Researcher: The target is the general stress protein FMN-binding split barrel domain-containing protein from Dermatophilaceae.

Target sequence: MTTQQSSNDEGREKVAGIIEKTRVAMLTFHDGRGRLVSCPMGTQDVDFDGTVLFLTERDSDKVDAITANPQVNVAYSGDSEWVSLSGHARIENDVEKIRELWGPLTDGFMEGGPENPDNVLIVVEGDTAEYWNSPGGKIGQIFDLVRTATTKKEPRGENDVVDL

Starting nanobody, numbered sequentially: QVQLQESGGGLVQAGGSLKLSCTASGLTFSSYLLGWFRQIARKKREFVASISPKGNKTNYLDSVKGRFIISRDDAKNTLYLQMNSLKPEDTAVYYCAAVSPPAITKDYDGFDYWGQGTQVTVSS

Predicted complex (target, then binder):
């Protein structure tokens, strides 16, 4: 007797744990020519609530591409555990949030500090996530990470198992 | 296999100078943020200095600012720490560290690669 809310809560905790431990994610997006391309992005230390954040420069090919087509995937590859987060992205200049994330490492890789308008957030709102843990293989799948109208359960390779 | 190796440590009198070097094998520094850390016996490892991938931004622990100079020579795959006006309080094992982009945490415990350390001892 697991409701969609209860199943999502357990899955969210597993996904959050994997994200928290994985310093670098691969962000995949459509380029300006309709191809899929990926780039490494630094994982931000925030509580996972279905959304992940990345710092980047506004004047970049990825920002242009995401603005034109917001569909993205974020892949986390950790120590014998993985997450594939599918969702949509937007670009935000939230100076207060950027300041919270700013430190010596971000200052070393990015110019002009949090108040520089070229430093922006990619905000990825997750729609679904899949996660795996070796040796068990695919452990589970989360639907409706962002509260949306009923997307019926999709076909699964292994009956949408939520146990190990 | 990535290995970072520090050199240049040793015994020096207070007021003296030392220059530490760090070289890498299996890793090319050119896009990494690099740093020096130190560990005084029985204490947590402490940030000393960092230098951005382009070399245009440096950060220093307040107690060493003005005395220590971090620099990098990417053509030689080498990181340096010039340590001037040394004090007995600078006695520690000094570690070289590197982190690749994207390196987006607030705290310095996110470095990917670490050296084995070199001892610096400053006598009074």
């Amino acid at each position: 007797m697991t409701t969609q809310q209860s199943s999502n809560d357990e899955g969210r905790e597993k996904v959050a744990g994997i994200i928290e431990k994985t310093r670098v994610a691969m962000l995949t997006f459509h380029d300006g020519r309709g191809r899929l391309v990926s780039c490494p992005m630094g994982t931000q230390d925030v509580d996972f609530d279905g959304t992940v954040l990345f710092l980047t420069e506004r004047d970049s090919d990825k920002v242009d591409a995401i603005t034109a087509n917001p569909q993205v995937n974020v892949a986390y590859s950790g120590d014998s555990e993985w997450v594939s987060l599918s969702g949509h992205a937007r670009i935000e200049n939230d100076v207060e949030k950027i300041r919270e994330l700013w430190g010596p490492l971000t200052d070393g890789f990015m110019e002009g500090g949090p108040e520089n308008p070229d430093n922006v957030l990619i905000v990825v709102e997750g729609d679904t996530a899949e996660y795996w843990n070796s040796p068990g293989g695919k452990i589970g799948q989360i639907f409706d990470l962002v509260r949306t109208a009923t997307t019926k359960k999709e076909p699964r390779g292994e009956n949408d198992v939520v146990d190990l | 296999q990535v290995q970072l190796q520090e050199s240049g440590g040793g015994l020096v009198q207070a007021g003296g100078s030392l220059k530490l070097s760090c070289t890498a094998s299996g890793l090319t520094f050119s896009s990494y943020l690099l740093g020096w850390f130190r560990q005084i016996a029985r204490k947590k490892r402490e940030f000393v200095a960092s230098i951005s991938p382009k070399g245009n931004k440096t950060n220093y622990l307040d107690s060493v600012k003005g005395r220590f100079i971090i620099s990098r020579d990417d053509a030689k795959n080498t990181l340096y720490l010039q340590m001037n006006s040394l004090k007995p309080e600078d006695t520690a094992v000094y570690y070289c560290a590197a982190v690749s982009p994207p390196a987006i945490t607030k705290d310095y415990d996110g470095f990917d690669y670490w050296g084995q350390g070199t001892q610096v001892t400053v006598s009074s």

Modeller: Every structure and binding outcome here is a prediction from a modelled interface, not a measurement.

Researcher: What does Y108W do? Binder Y108 rests against target helix residues P104 and L105.

Modeller: It gives a predicted gain and becomes the parent. Tryptophan keeps only the P104 contact, though its broader ring may cover that proline better.

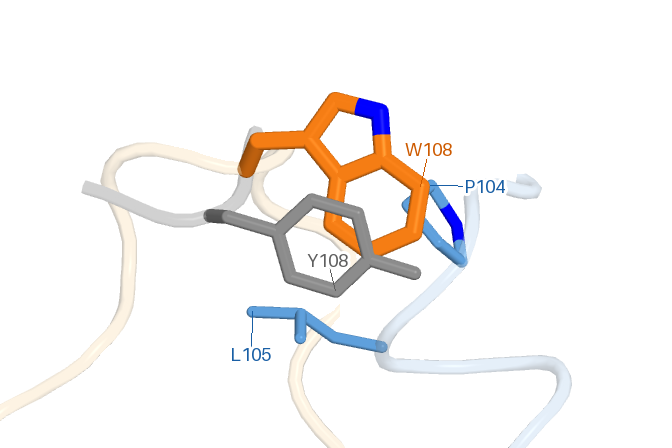
Y108W beside target P104 and L105, with the old side chain gray, the new one orange and target residues blue. Here and below, any dashes link polar atoms that lie close in one sampled model; the text counts only contacts that most of the models share.

Researcher: And I104A? The isoleucine grazes target R23, G42, T43, L105, T106 and F109.

Modeller: This is expected to help, and it is kept. Alanine settles against target R23 and G42, although binder S52 loosens from target G108. A smaller side chain probably lets the loop sit closer.

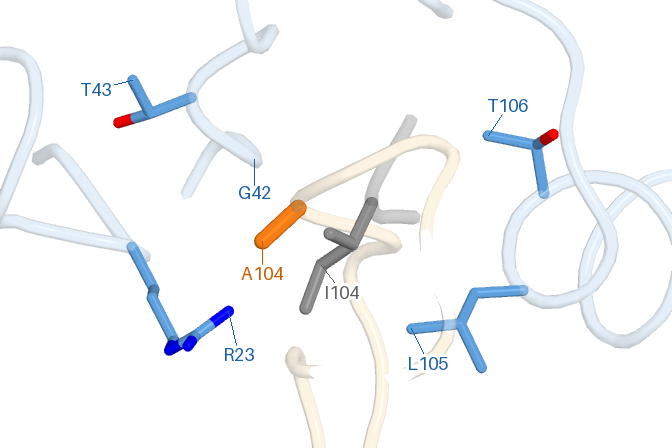
I104A with target R23, G42, T43, L105 and T106.

Researcher: In CDR1, L33 lies against target L105, G108 and F109. What about L33I?

Modeller: A predicted loss, so the parent stays. Isoleucine meets the same residues, and binder K54 gains a salt bridge to target E111, so the contacts don't explain it.

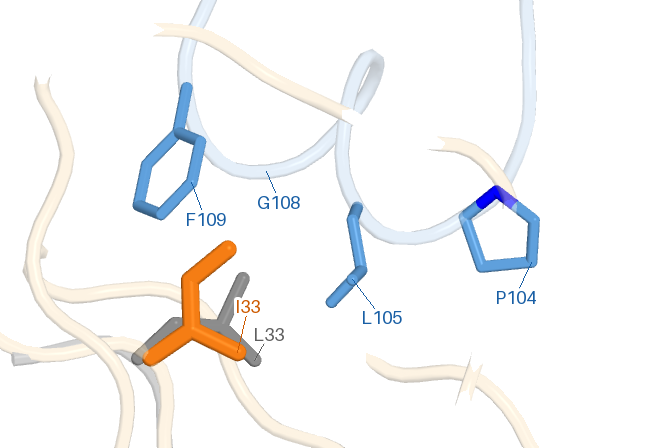
L33I with target P104, L105, G108 and F109.

Researcher: How does L33F+S52R+D107L fare? Besides L33's helix contacts, binder S52 skims target G108, and binder D107 skims target L105.

Modeller: It is expected to reduce affinity sharply and is dropped. The variant has no reliable placement. Larger residues at 33 and 52 might crowd the helix, but no single swap can be blamed.

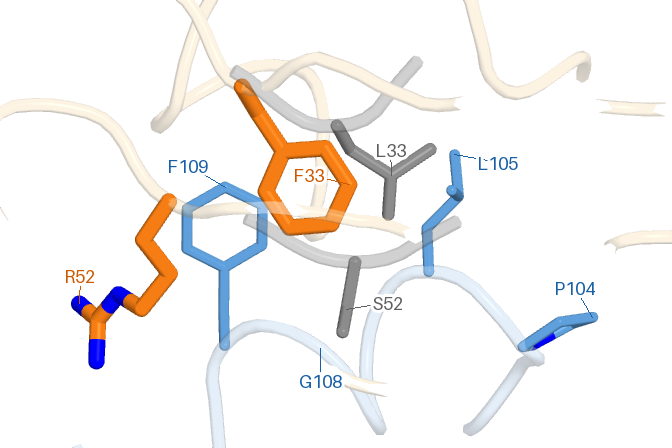
L33F and S52R with target P104, L105, G108 and F109.

Researcher: What about P102F in CDR3? The proline sits on target strand residues V24, P40, M41 and G42.

Modeller: A predicted gain makes this the parent. Phenylalanine covers V24 and P40 and forms a backbone hydrogen bond with G42, plausibly using the amide hydrogen that proline lacks. Binder V99 also reaches target L105, and binder K106 reaches target L101 and W102.

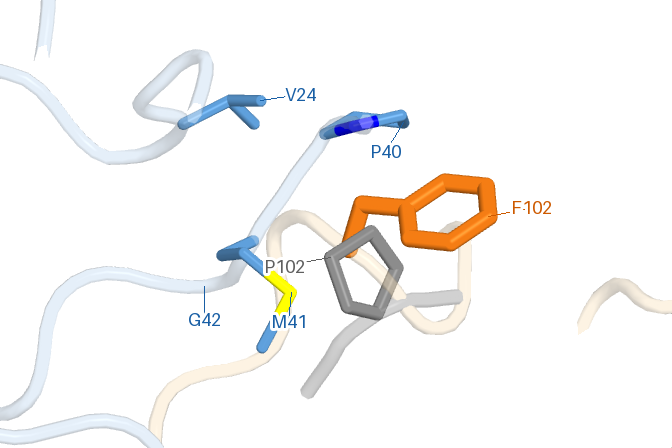
P102F with target V24, P40, M41 and G42.

Researcher: And L33F+G110N+D112N? Binder L33 meets the helix, while target R23 takes a hydrogen bond from binder G110's backbone and a salt bridge from binder D112.

Modeller: The predicted loss is large, and the parent stands. No dependable complex emerges. Crowding at 33 or disturbed R23 contacts could be responsible.

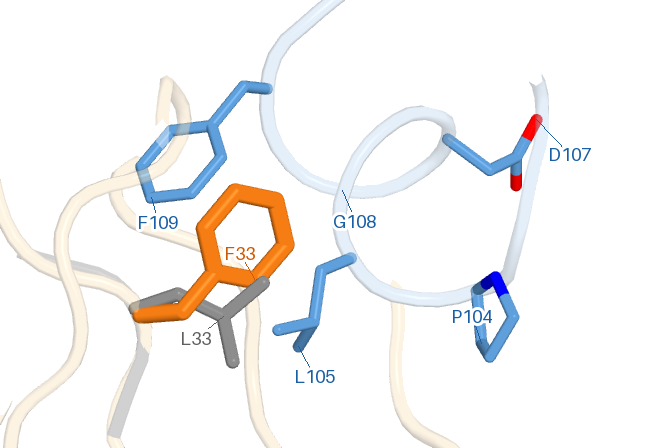
L33F, with the variant laid onto the parent's pose, beside target P104, L105, D107, G108 and F109.

Researcher: Binder F111 leans on target L105. What happens with F111A?

Modeller: It is expected to hurt and is not kept. Alanine only brushes target R23, and removing the ring probably leaves the hydrophobic L105 less buried.

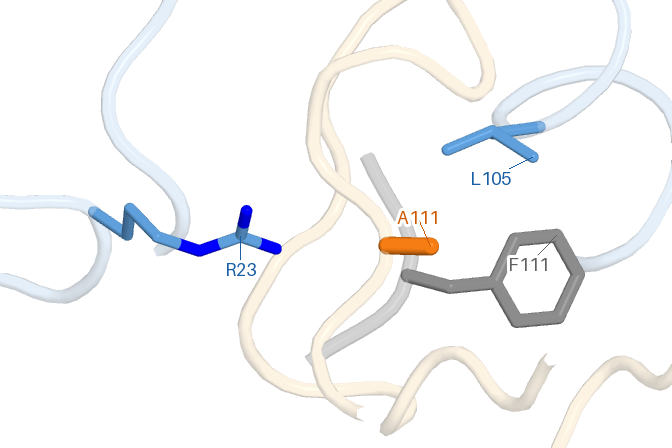
F111A with target R23 and L105.

Researcher: What of N56D+S100H+T105L? The old residues lightly touch the target: N56 at E111, S100 at F109, and T105 at R23 and L105.

Modeller: A large predicted loss rules it out. The histidine still grazes F109, and the new leucine grazes target T43 and T106. Binder D56 puts negative charge near target E111, while binder K57 loses its E111 salt bridge and rests on target D107. Binder K106 also loses its backbone hydrogen bond with target L105. Repulsion may contribute, though it isn't isolated.

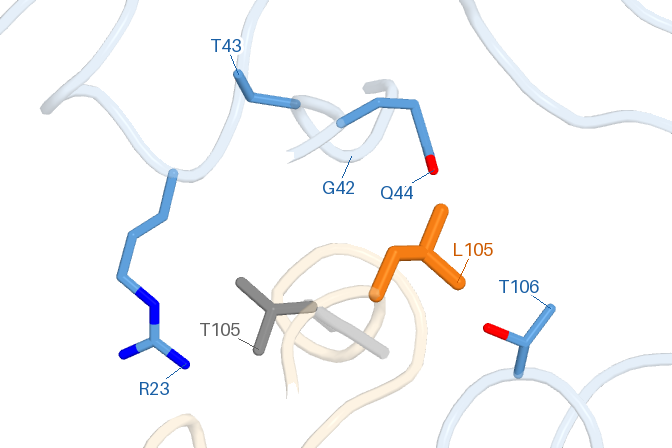
T105L with target R23, G42, T43, Q44 and T106.

Researcher: How does L33I do on the present parent, where the leucine still contacts target L105, G108 and F109?

Modeller: It is expected to hurt badly, so leucine stays. Without a trustworthy pose, there are no contacts to explain why.

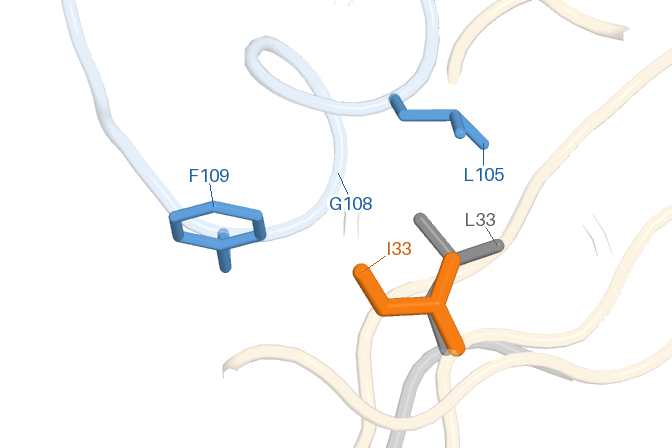
L33I with target L105, G108 and F109.

Researcher: Binder A103 just reaches target R23. What does A103N bring?

Modeller: It is expected to enhance affinity and carries forward. Asparagine also just reaches R23, while binder F102 loses its hydrogen bond to target G42, and binder G110 and D112 lose their bonds to R23. The contacts don't account for the gain.

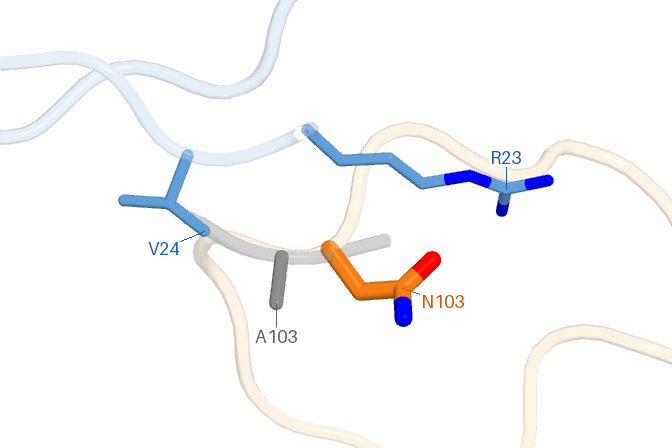
A103N with target R23 and V24.

Researcher: And L33I+L34M+T105S? Binder L33 sits on target L105, G108 and F109, binder L34 has no consistent contact, and binder T105 hydrogen-bonds to target R23.

Modeller: Together they give a predicted gain and form the new parent. I33 keeps leucine's partners, M34 makes no lasting contact, and S105 skims target R23 and L105. Binder K57 adds a salt bridge to target D107. Since L33I alone was unfavorable in earlier parents, its effect may depend on surrounding residues, but no swap gets individual credit.

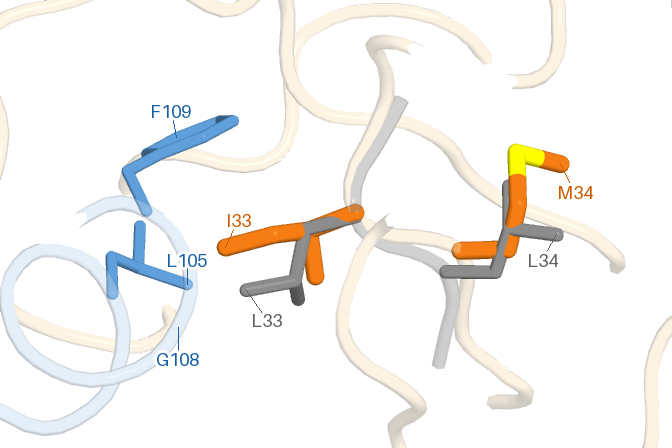
L33I and L34M with target L105, G108 and F109.

Researcher: What about S105G, given that serine's light touch on target R23 and L105?

Modeller: Affinity is expected to fall steeply, so serine remains. The binder cannot be placed with confidence, perhaps because glycine makes CDR3 too flexible.

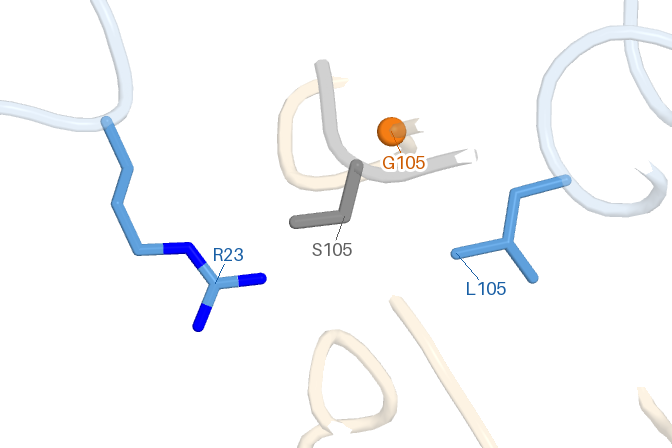
S105G with target R23 and L105.

Researcher: And A104F+S105G+K106P? Flanking that serine, binder A104 meets target G42 and Q44. Binder K106 lies along target L101, W102 and G103 and hydrogen-bonds to the backbones of E100 and L105.

Modeller: This is a large predicted loss, also discarded, with no convincing pose. Phenylalanine may be too bulky, and proline lacks lysine's reach and amide hydrogen, but S105G alone could explain the result.

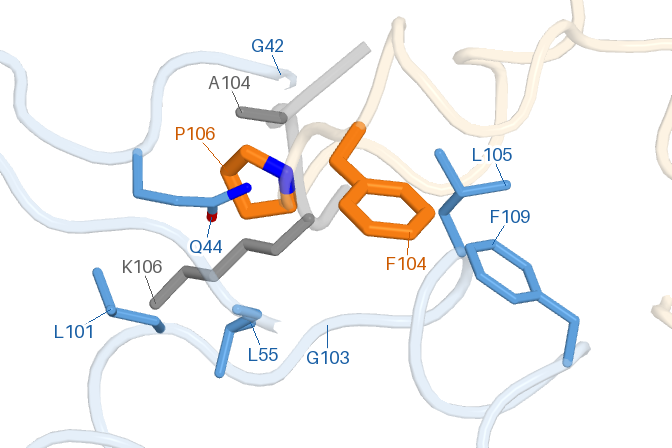
K106P and A104F with target G42, Q44, L55, L101, G103, L105 and F109.

Researcher: Binder V99 nestles against target L105 and F109. How does V99I compare?

Modeller: It is expected to reduce affinity greatly, leaving the parent unchanged. Isoleucine touches the same residues, so the contacts give no explanation, though the space may be too tight for another carbon.

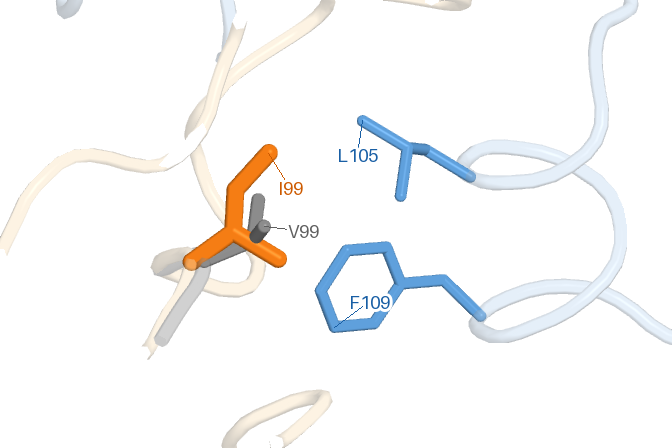
V99I with target L105 and F109.

Researcher: What does I33R do where isoleucine faces target L105, G108 and F109?

Modeller: The predicted loss is severe, and isoleucine stays. No reliable arrangement appears. A long, charged side chain probably suits this hydrophobic patch poorly.

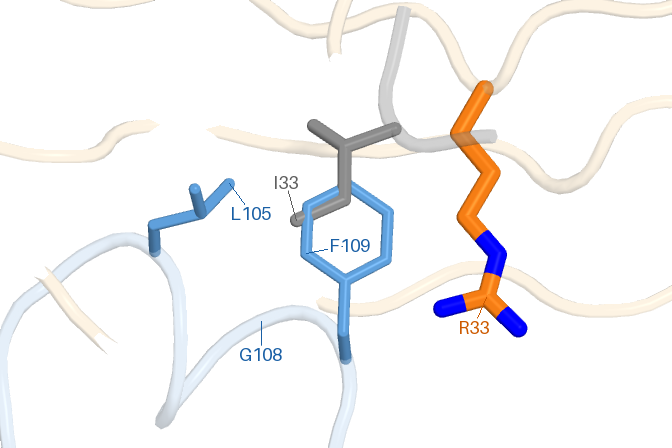
I33R with target L105, G108 and F109.

Researcher: And S31T+D107A+G110H? The old residues make glancing contacts: S31 with target F109, D107 with target G103, P104 and L105, and G110 with target L105.

Modeller: The combination is expected to hurt greatly and is set aside. Its placement is uncertain. Replacing binder G110 or D107 might distort CDR3, but the swaps can't be separated.

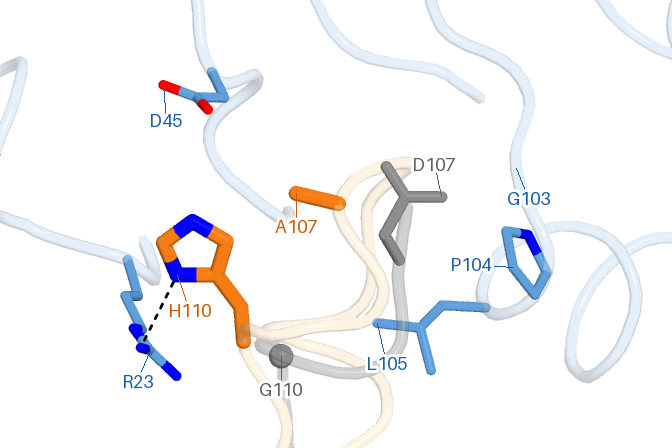
G110H and D107A with target R23, D45, G103, P104 and L105.

Researcher: Which design is best overall?

Modeller: The one carrying L33I+L34M+P102F+A103N+I104A+T105S+Y108W, with a large predicted gain over the start and a confidently modelled interface.

Final sequence: QVQLQESGGGLVQAGGSLKLSCTASGLTFSSYIMGWFRQIARKKREFVASISPKGNKTNYLDSVKGRFIISRDDAKNTLYLQMNSLKPEDTAVYYCAAVSPFNASKDWDGFDYWGQGTQVTVSS

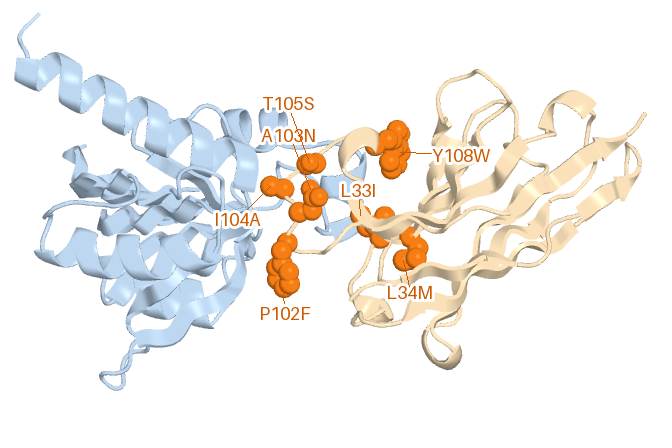
The whole final complex, with the target pale blue, the binder pale orange and side chains that differ from the start as orange spheres.

Researcher: What does this target want from a binder?

Modeller: The predictions favor closely fitted hydrophobic cover over target P104, L105, G108 and F109, supplied by binder I33, P53, V99, P101, W108 and F111. That means aromatic rings at 108 and 111, valine at 99, and leucine or isoleucine at 33, depending on context. On the target's strands, they favor an aromatic at binder 102 over V24 and P40, and a small residue at binder 104 beside G42.

Lysines supply the polar contacts. Binder K54 and K57 pair with target E111, K57 also pairs with target D107, and binder K106 bonds to the target backbone at E100 and L105. Asparagine is preferred to alanine at binder 103 for unclear reasons, while bonds to target R23 appear dispensable.

In the binder, the predictions disfavor arginine at 33, isoleucine at 99, glycine at 105 and alanine at 111. Phenylalanine at 33, replacing G110, and placing an acid near target E111 also look risky, though these appear only in combined swaps.